Swaps in a minibinder against a bacterial gamma-glutamylcyclotransferase

The target was a bacterial gamma-glutamylcyclotransferase.

Target sequence: MPVYAAYGSNMDPKQMAQRAPHSPMRGTGWLQGWRLTFGGEDVGWEGALATIAEDPYEHVFVVLYDVPEWDEEPLDQWEGAALGLYHKVKLRVATLDGEILAWFHVLDDYEGGLPSARYLGILADAAEKAGAPDDYVTDLRTRPCTSLGG

Starting minibinder: SVNFYAIYDMIKLPYTEHSPPLFVKVQKLLAKVKKAKEKEVEEIQKEVRDLLREMRRHGQIVDPAVEEMVKGMSLEDLKQLLKLLFTLFLLQ

A model of the two together, with the target as the first chain:
Amino acid sequence: MPVYAAYGSNMDPKQMAQRAPHSPMRGTGWLQGWRLTFGGEDVGWEGALATIAEDPYEHVFVVLYDVPEWDEEPLDQWEGAALGLYHKVKLRVATLDGEILAWFHVLDDYEGGLPSARYLGILADAAEKAGAPDDYVTDLRTRPCTSLGG
Amino acid sequence: SVNFYAIYDMIKLPYTEHSPPLFVKVQKLLAKVKKAKEKEVEEIQKEVRDLLREMRRHGQIVDPAVEEMVKGMSLEDLKQLLKLLFTLFLLQ
């Protein structure tokens, strides 16, 4: 079963269950040597989109899901596949039971720009609902953002 | 000019079951409008109205007045409407 690693809004198990109803949560883990950041331009009213970038001193909290073949395409569509926003990479996630190979959506654009306050709040809420550490959630809530988003 | 904050309140997406195909259409239209020329404005207006009707047929809440507003939209207005729809689906 392919394992998907969510670092964005799909960290929220209720949202993931709606988007990919046959994809149960496997657990949580950490992507070491990467950081959660934002990039992309002129897509919608939410500002820059969540992505990950290599950074040897950082780590990213992820929620892991077992994603069957029939949930993969709808999940890609929810991530803007028709616009070519993200590509997929496979990376090793550290879990309590060792490392697991999981696939990630990574933005096909340069890092830069700010998320809207609304989008950032949704990301922080998703991380909190998934059980991310309090300091990780607080870091998300306090990141620079636009206050004038739609 | 078009009041997009008013339109934001006129569209609600309570259901996710049929959203992926609709969201794909929003994405394709957004890509199209970014490359569009003035002679294509009426074609894109029609495609957007068709999308709004399809959204309503799948149970989404779309005030019919939005369809009427589309008839007067410029390419820039259509781009902003499609960005709004992108946001509504993305954050649904």

All structures and changes in binding described here were predicted by computer, and none was measured in an experiment.

Trial 1. F23Y and F89Q were made together in the starting design. F23, in the binder's second helix, rested against the target's W78, while F89, in its last helix, only grazed the target's R19 and W78. Computed binding went down sharply, and the variant could not be placed reliably on the target. Both swaps added polarity near W78 and may have spoiled a nonpolar contact, but their effects could not be separated.

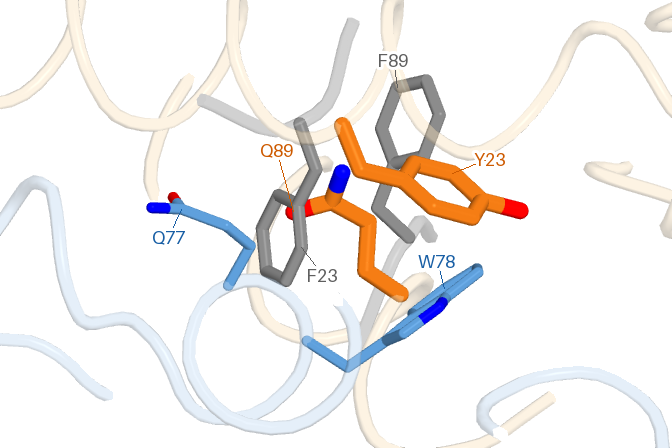
F23Y and F89Q near the target's Q77 and W78, with old side chains in gray, new ones in orange and target residues in blue. Throughout, dashed lines are the polar contacts of just the one model drawn; a bond that most other predictions lack is treated as absent in the text.

Trial 2. F23K was paired with K83R, again in the starting design. The binder's F23 lay on the target's W78, and its K83, in the last helix, ran along the target's D42, V43 and G44, forming a salt bridge with D42. The variant ranked far worse, with no dependable binding mode. Arginine kept the charge at 83, whereas lysine replaced a ring with a charged chain at 23. That made F23K the likelier culprit, though it was not tested alone.

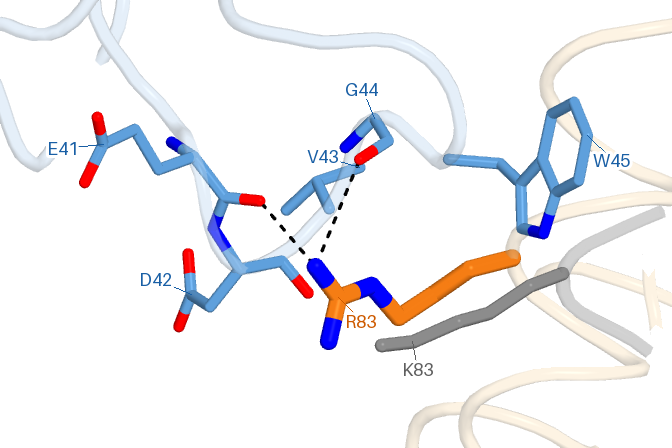
K83R beside the target's E41 through W45.

Trial 3. T87S and L91Q changed the binder's C-terminal end. T87 touched the target's W45 and hydrogen-bonded to its backbone, and L91, just past the last helix, nestled against the target's R118, Y119 and I122. The pair was predicted to be highly damaging, and the position of the binder became uncertain. Serine kept the hydroxyl but lacked the methyl group, and glutamine brought an amide to a largely nonpolar patch. Either could have cost hydrophobic contact.

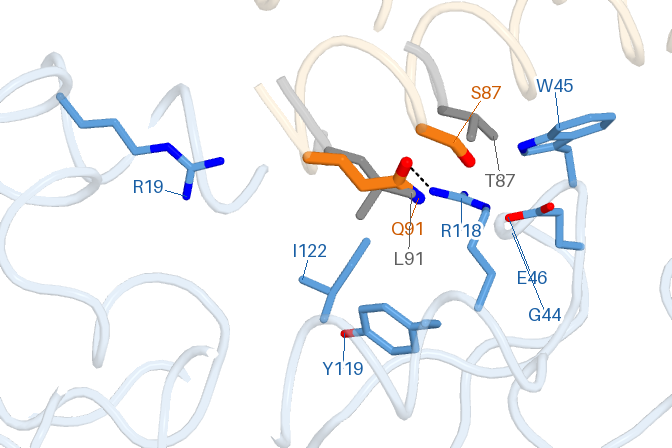
T87S and L91Q with the target's R19, G44 to E46, R118, Y119 and I122.

Trial 4. F86V and L90P both fell in the binder's last helix. F86 covered the target's V43, L83 and L85, and the backbone of L90 hydrogen-bonded to the target's R19. This was a much poorer predicted binder, for which no convincing complex emerged. Valine was probably too short to span the hydrophobic patch, and proline, lacking a backbone NH, may have distorted the end of the helix. The starting design remained the best design so far.

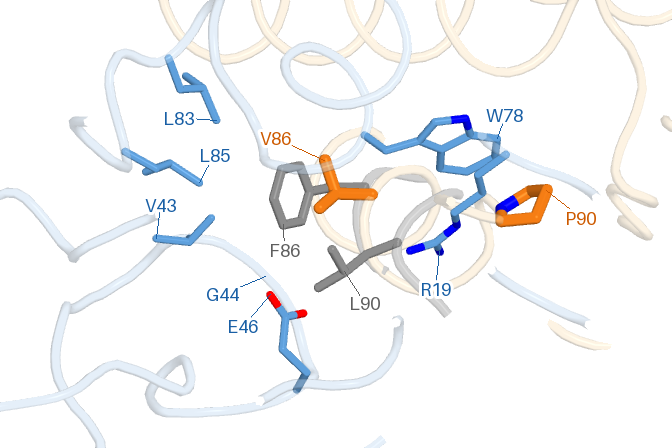
F86V and L90P, overlaid on the earlier design's pose, with the target's R19, V43, W78, L83 and L85.

Trial 5. F4M, in the binder's first helix, was combined with L90F. F4 leaned on the target's W45, and L90 offered only its backbone hydrogen bond to the target's R19. The variant came out ahead in the prediction and became the best design so far. M4 still met W45, while F90 kept the backbone bond and also reached the target's L49 and Y86. The binder's Y5, Y8 and K83 gained contact with W45, although T87 no longer lay against it and L91 drew away from the target's R118. The ring at 90 plausibly filled unused space, but this trial could not assign the credit.

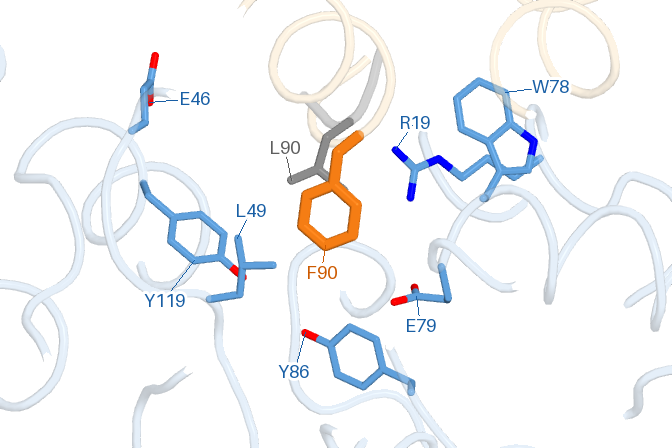
L90F among the target's R19, L49, W78, Y86 and Y119.

Trial 6. Q27K was tried alone on the new design. Q27, in the binder's second helix, sat against the target's G80, A82 and L83 and hydrogen-bonded to the backbone of Q77, A82 and L83. Computed binding fell steeply, leaving no trustworthy arrangement of the two chains. A glutamine amide can both donate and accept hydrogen bonds, while lysine only donates and carries a charge that is costly to bury. The site appeared to need the neutral amide.

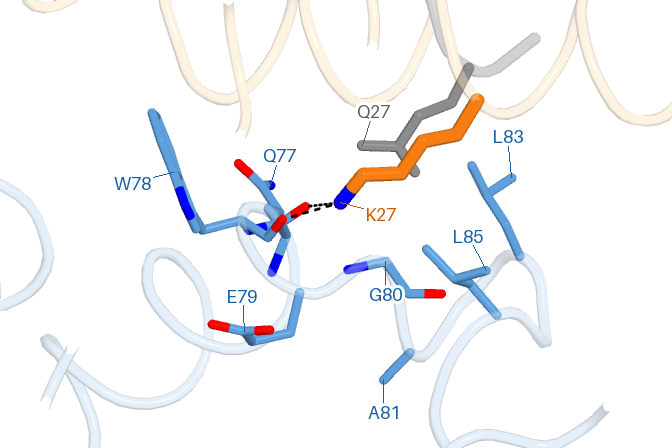
Q27K beside the target's Q77 to A81, L83 and L85.

Trial 7. K34D came with F90L, a return to the original leucine. The binder's K34, in the second helix, now only brushed the target's D42 and V43, while F90 touched the target's L49 and Y86 and bonded to R19 through its backbone. The variant ranked worse and was dropped. D34 made no lasting contact, and L90 kept only the backbone bond. The binder's Y15 picked up the target's Q18 and W78, but Y8 and K83 left the target's W45. The smaller side chain at 90, or a negative charge placed near D42, could have accounted for the decline.

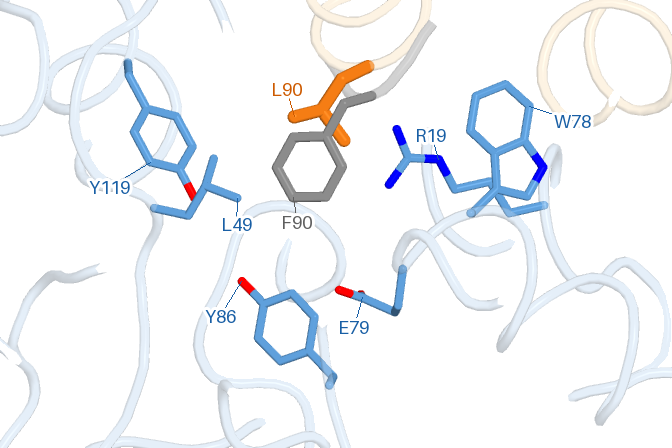
F90L with the target's R19, L49, W78, Y86 and Y119.

Trial 8. F23V was a single swap of the binder ring that rested on the target's W78. It came out far behind in the prediction, and the binder had no well-defined position. Staying hydrophobic was evidently not enough. Valine lacked the broad aromatic face, and its branching close to the backbone may also have suited the helix poorly.

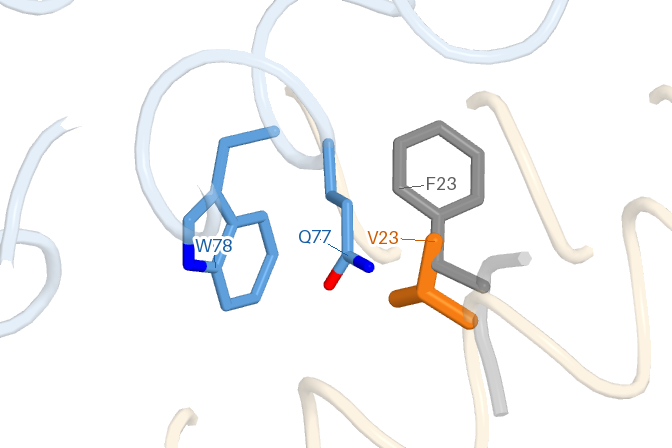
F23V next to the target's Q77 and W78.

Trial 9. Y5L and Q80M were introduced together. Y5, in the binder's first helix, touched the target's W45, L148 and G149 and hydrogen-bonded to the L148 backbone. Q80, in the last helix, was at the fringe of W45. The swaps were predicted to be tolerated, with essentially no change, and were not kept. L5 retained only the W45 contact, and M80 stayed peripheral. The tyrosine's hold on the target's tail therefore seemed dispensable, although contacts also shifted elsewhere, with the binder's Y15 again reaching the target's Q18 and W78.

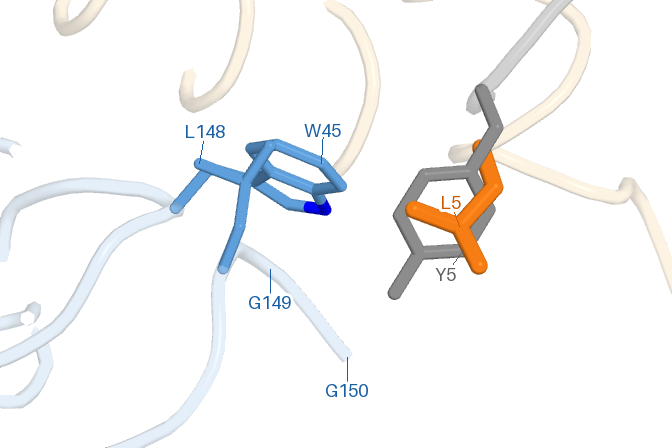
Y5L near the target's W45 and L148 to G150.

Trial 10. Y5H was coupled with F86L. The binder's Y5 bridged the target's W45 and its tail at L148 and G149, while F86 spread over the target's V43, L83 and L85. Computed binding went down a long way, and no reliable complex was obtained. Since position 5 had accepted leucine, suspicion fell on the loss of the ring at 86. Histidine is more polar than leucine, however, and could have done harm of its own.

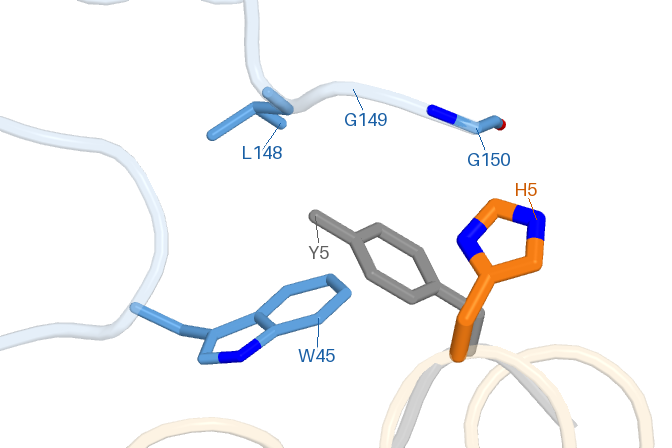
Y5H, overlaid on the earlier design's pose, with the target's W45 and L148 to G150.

Trial 11. L84Y enlarged a residue in the binder's last helix that lay against the target's W45. The result was a poorer predicted binder, so the trial 5 design stood. Y84 still touched W45, but the binder's Y5 no longer did. Several side chains shared this tryptophan, and the bulkier ring may have crowded a neighbor out without adding anything useful.

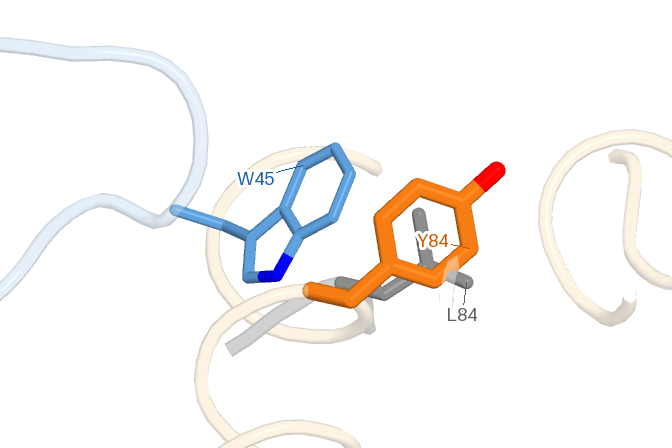
L84Y beside the target's W45.

Trial 12. P20L and F90W were made together. P20, early in the binder's second helix, touched only the target's W78, and F90 contacted the target's L49 and Y86, with its backbone bonded to R19. Computed binding went up strongly, making this the best design so far. L20 reached the target's P74 and Q77 as well as W78. W90 kept the R19 bond and lay against the target's E79 and Y86. The binder's Y15 also engaged the target's Q18 and W78, while K83 lost the target's W45 and Q92 lost W78. Leucine probably covered more of the target's helix than proline could, and the indole offered a broader surface, but neither swap was isolated.

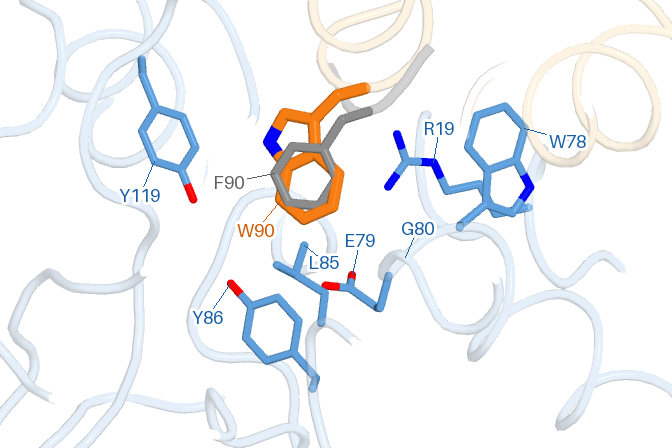
F90W among the target's R19, W78, E79, Y86 and Y119.

Trial 13. Q27F was tested alone on that design. The binder's Q27 was still tucked against the target's G80, A82 and L83, hydrogen-bonding to the backbone of Q77, A82 and L83. The variant ranked much worse. F27 touched the target's G80, L83 and L85 but could make none of those bonds. The binder's Y15, V24 and L30 lost contact with the target's W78, Q77 and L83, respectively, and a salt bridge from K34 to the target's D42 did not compensate. Taken with Q27K, this suggested that the amide's fit to the target backbone mattered more than hydrophobic bulk.

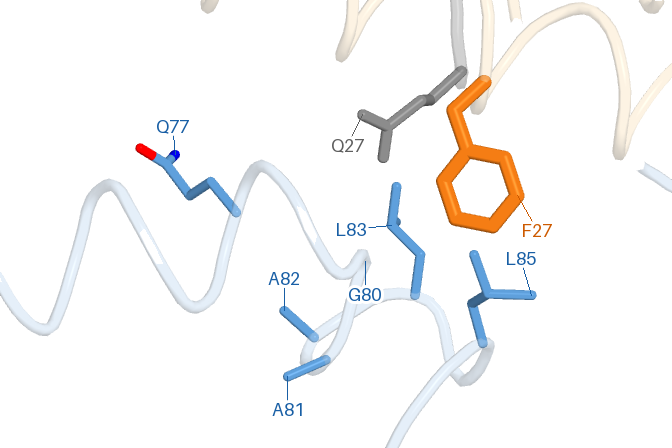
Q27F with the target's Q77, G80 to L83 and L85.

Trial 14. Y15Q and W90L removed aromatic rings from separate parts of the binder. Y15, in the loop before the second helix, touched the target's Q18 and W78 and hydrogen-bonded to the Q18 backbone. W90 lay against the target's E79 and Y86, its backbone bonded to R19. The variant came out about level in the prediction and was not adopted. Q15 kept both neighbors but not the hydrogen bond. L90 kept the R19 bond and met the target's E46, which also gained contact with the binder's F86 and hydrogen bonds from T87, while losing L91. A large ring at 90 was thus not essential here. This hinted that L20 had supplied much of the gain in trial 12, though the new E46 contacts may have masked a loss.

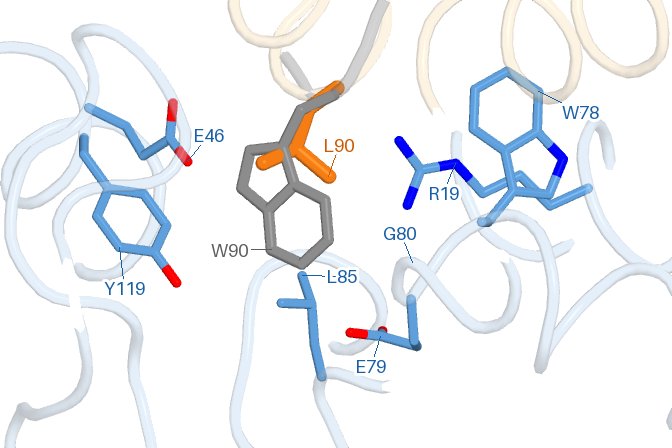
W90L with the target's R19, E46, W78, E79 and Y119.

Trial 15. F23A cut the binder ring resting on the target's W78 back to a methyl group. Computed binding went down, and F23 was retained. The complex still formed in the model, but A23 hardly reached W78, consistent with the ring providing useful contact. The penalty was milder than for valine, perhaps because alanine suits a helix or because L20 now helped cover W78. The two swaps were made in different backgrounds and could not be compared directly.

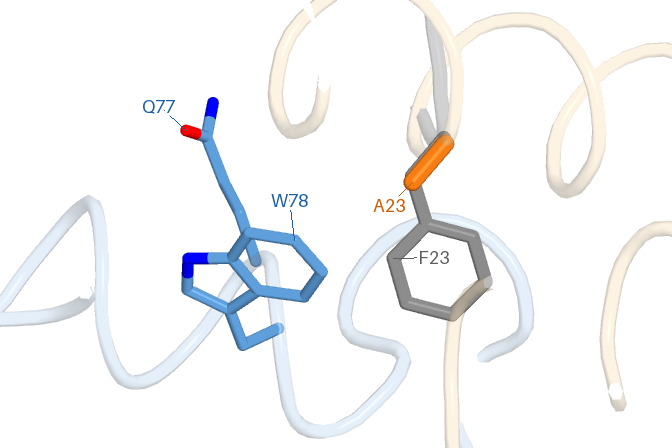
F23A next to the target's Q77 and W78.

Trial 16. M4F restored the original residue in the binder's first helix, where M4 touched the target's W45. The swap was predicted to be advantageous, and the variant became the best design so far. F4 had the same partner, so the contacts alone did not explain the gain. A rigid ring may simply have fitted the indole better than a flexible methionine. In hindsight, this made L90F the more likely source of the improvement in trial 5.

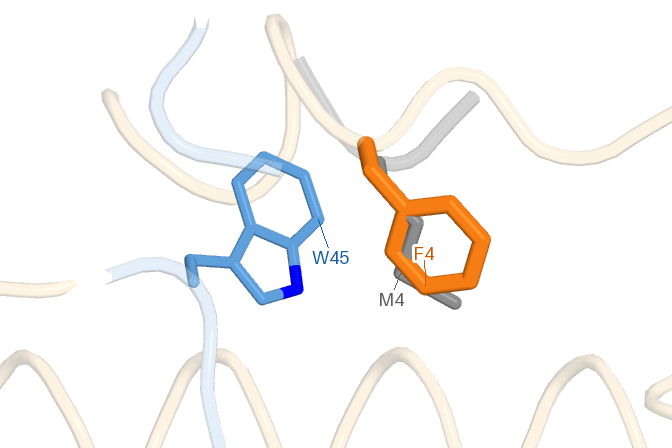
M4F beside the target's W45.

Trial 17. L30A and F86L trimmed binder residues that shared the target's L83. L30 reached it from the second helix, while F86 also covered the target's V43, E46 and L85. The variant came out behind in the prediction and was set aside. A30 was left at the margin of L83, and L86 touched L83 alone. New hydrogen bonds from the binder's Y8 and Q27 to the target's R118 and A81, and a contact between W90 and the target's V43, did not make up the difference. Thinner coverage of the hydrophobic patch was the likely cause, in line with the other pairs that shrank F86.

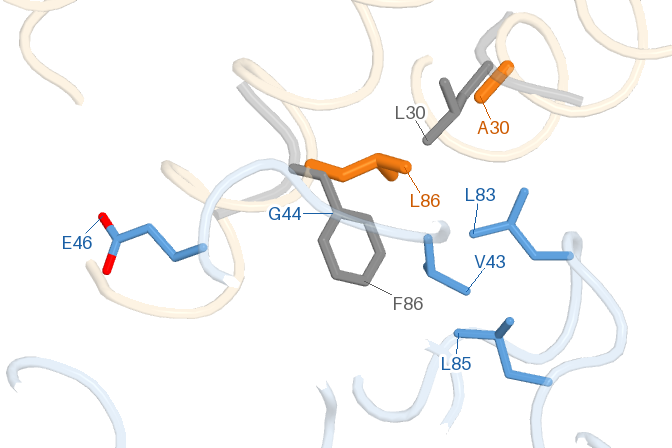
L30A and F86L with the target's V43, G44, E46, L83 and L85.

Trial 18. Q80Y and K83Y placed tyrosines in the binder's last helix. Q80 had a backbone hydrogen bond to the target's W45, and K83 lay along the target's V43 and G44. The pair ranked worse and was not carried forward. Y80 leaned on W45 without that bond, Y83 touched only V43, and the binder's T87 lost its hydrogen bond to the W45 backbone. The rings may have displaced this target loop, and removing a positive charge near its acidic residues could also have hurt.

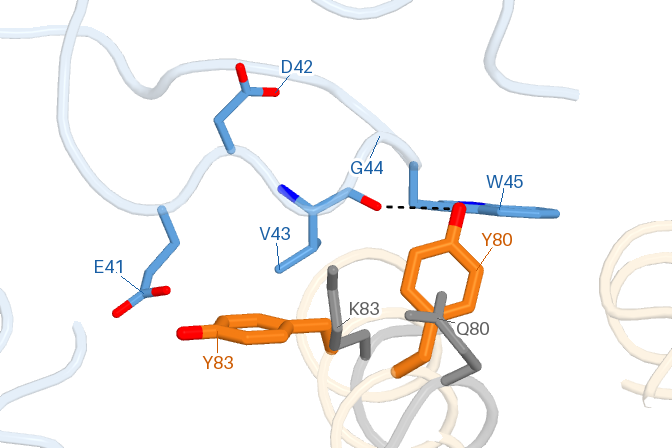
Q80Y and K83Y beside the target's E41 through W45.

The best design overall was the one from trial 16. It ranked far better than the start and had a confidently predicted interface, yet differed only by P20L and L90W, since position 4 had returned to phenylalanine.

Final minibinder: SVNFYAIYDMIKLPYTEHSLPLFVKVQKLLAKVKKAKEKEVEEIQKEVRDLLREMRRHGQIVDPAVEEMVKGMSLEDLKQLLKLLFTLFWLQ

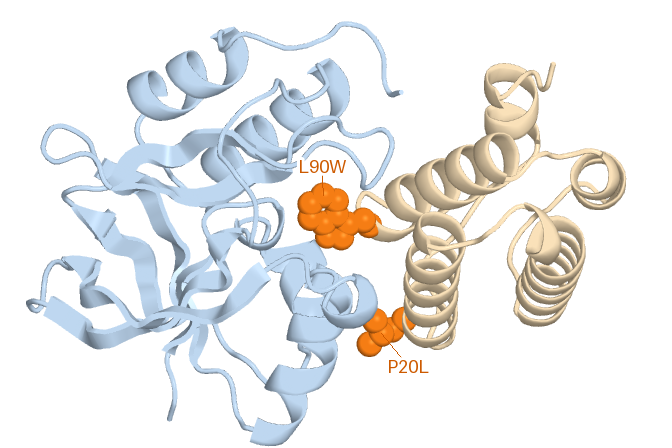
The final complex, with the target in pale blue, the binder in pale orange and the side chains that differ from the start as orange spheres.

The predictions favored a binder that covered both of the target's exposed tryptophans and the hydrophobic patch at its V43, L83 and L85. At the target's W78, they favored phenylalanine at binder position 23 and, probably, leucine at 20, which extended to the target's P74 and Q77. At the target's W45, phenylalanine was preferred to methionine at binder position 4, and leucine to tyrosine at 84. The patch appeared to want the binder's F86 and L30, although these were changed only in paired swaps. The clearest polar requirement was the binder's Q27, whose neutral amide bonded to the target backbone.

The best design also used the binder's T87 to hydrogen-bond to the target's W45 and E46, and L91 against the target's Y119 and I122. In that final model, the binder's W90 touched the target's E46, L49 and Y119 and bonded to R19 and the W78 backbone. An aromatic at 90 accompanied two of the gains, but leucine could stand in once L20 and Q15 were present. Binder positions 5 and 15 also showed some latitude. The predictions argued against small or polar replacements for the binder's F23, charge or a ring at 27, shrinking 86, proline at 90, and crowding the target's W45 loop with extra tyrosines.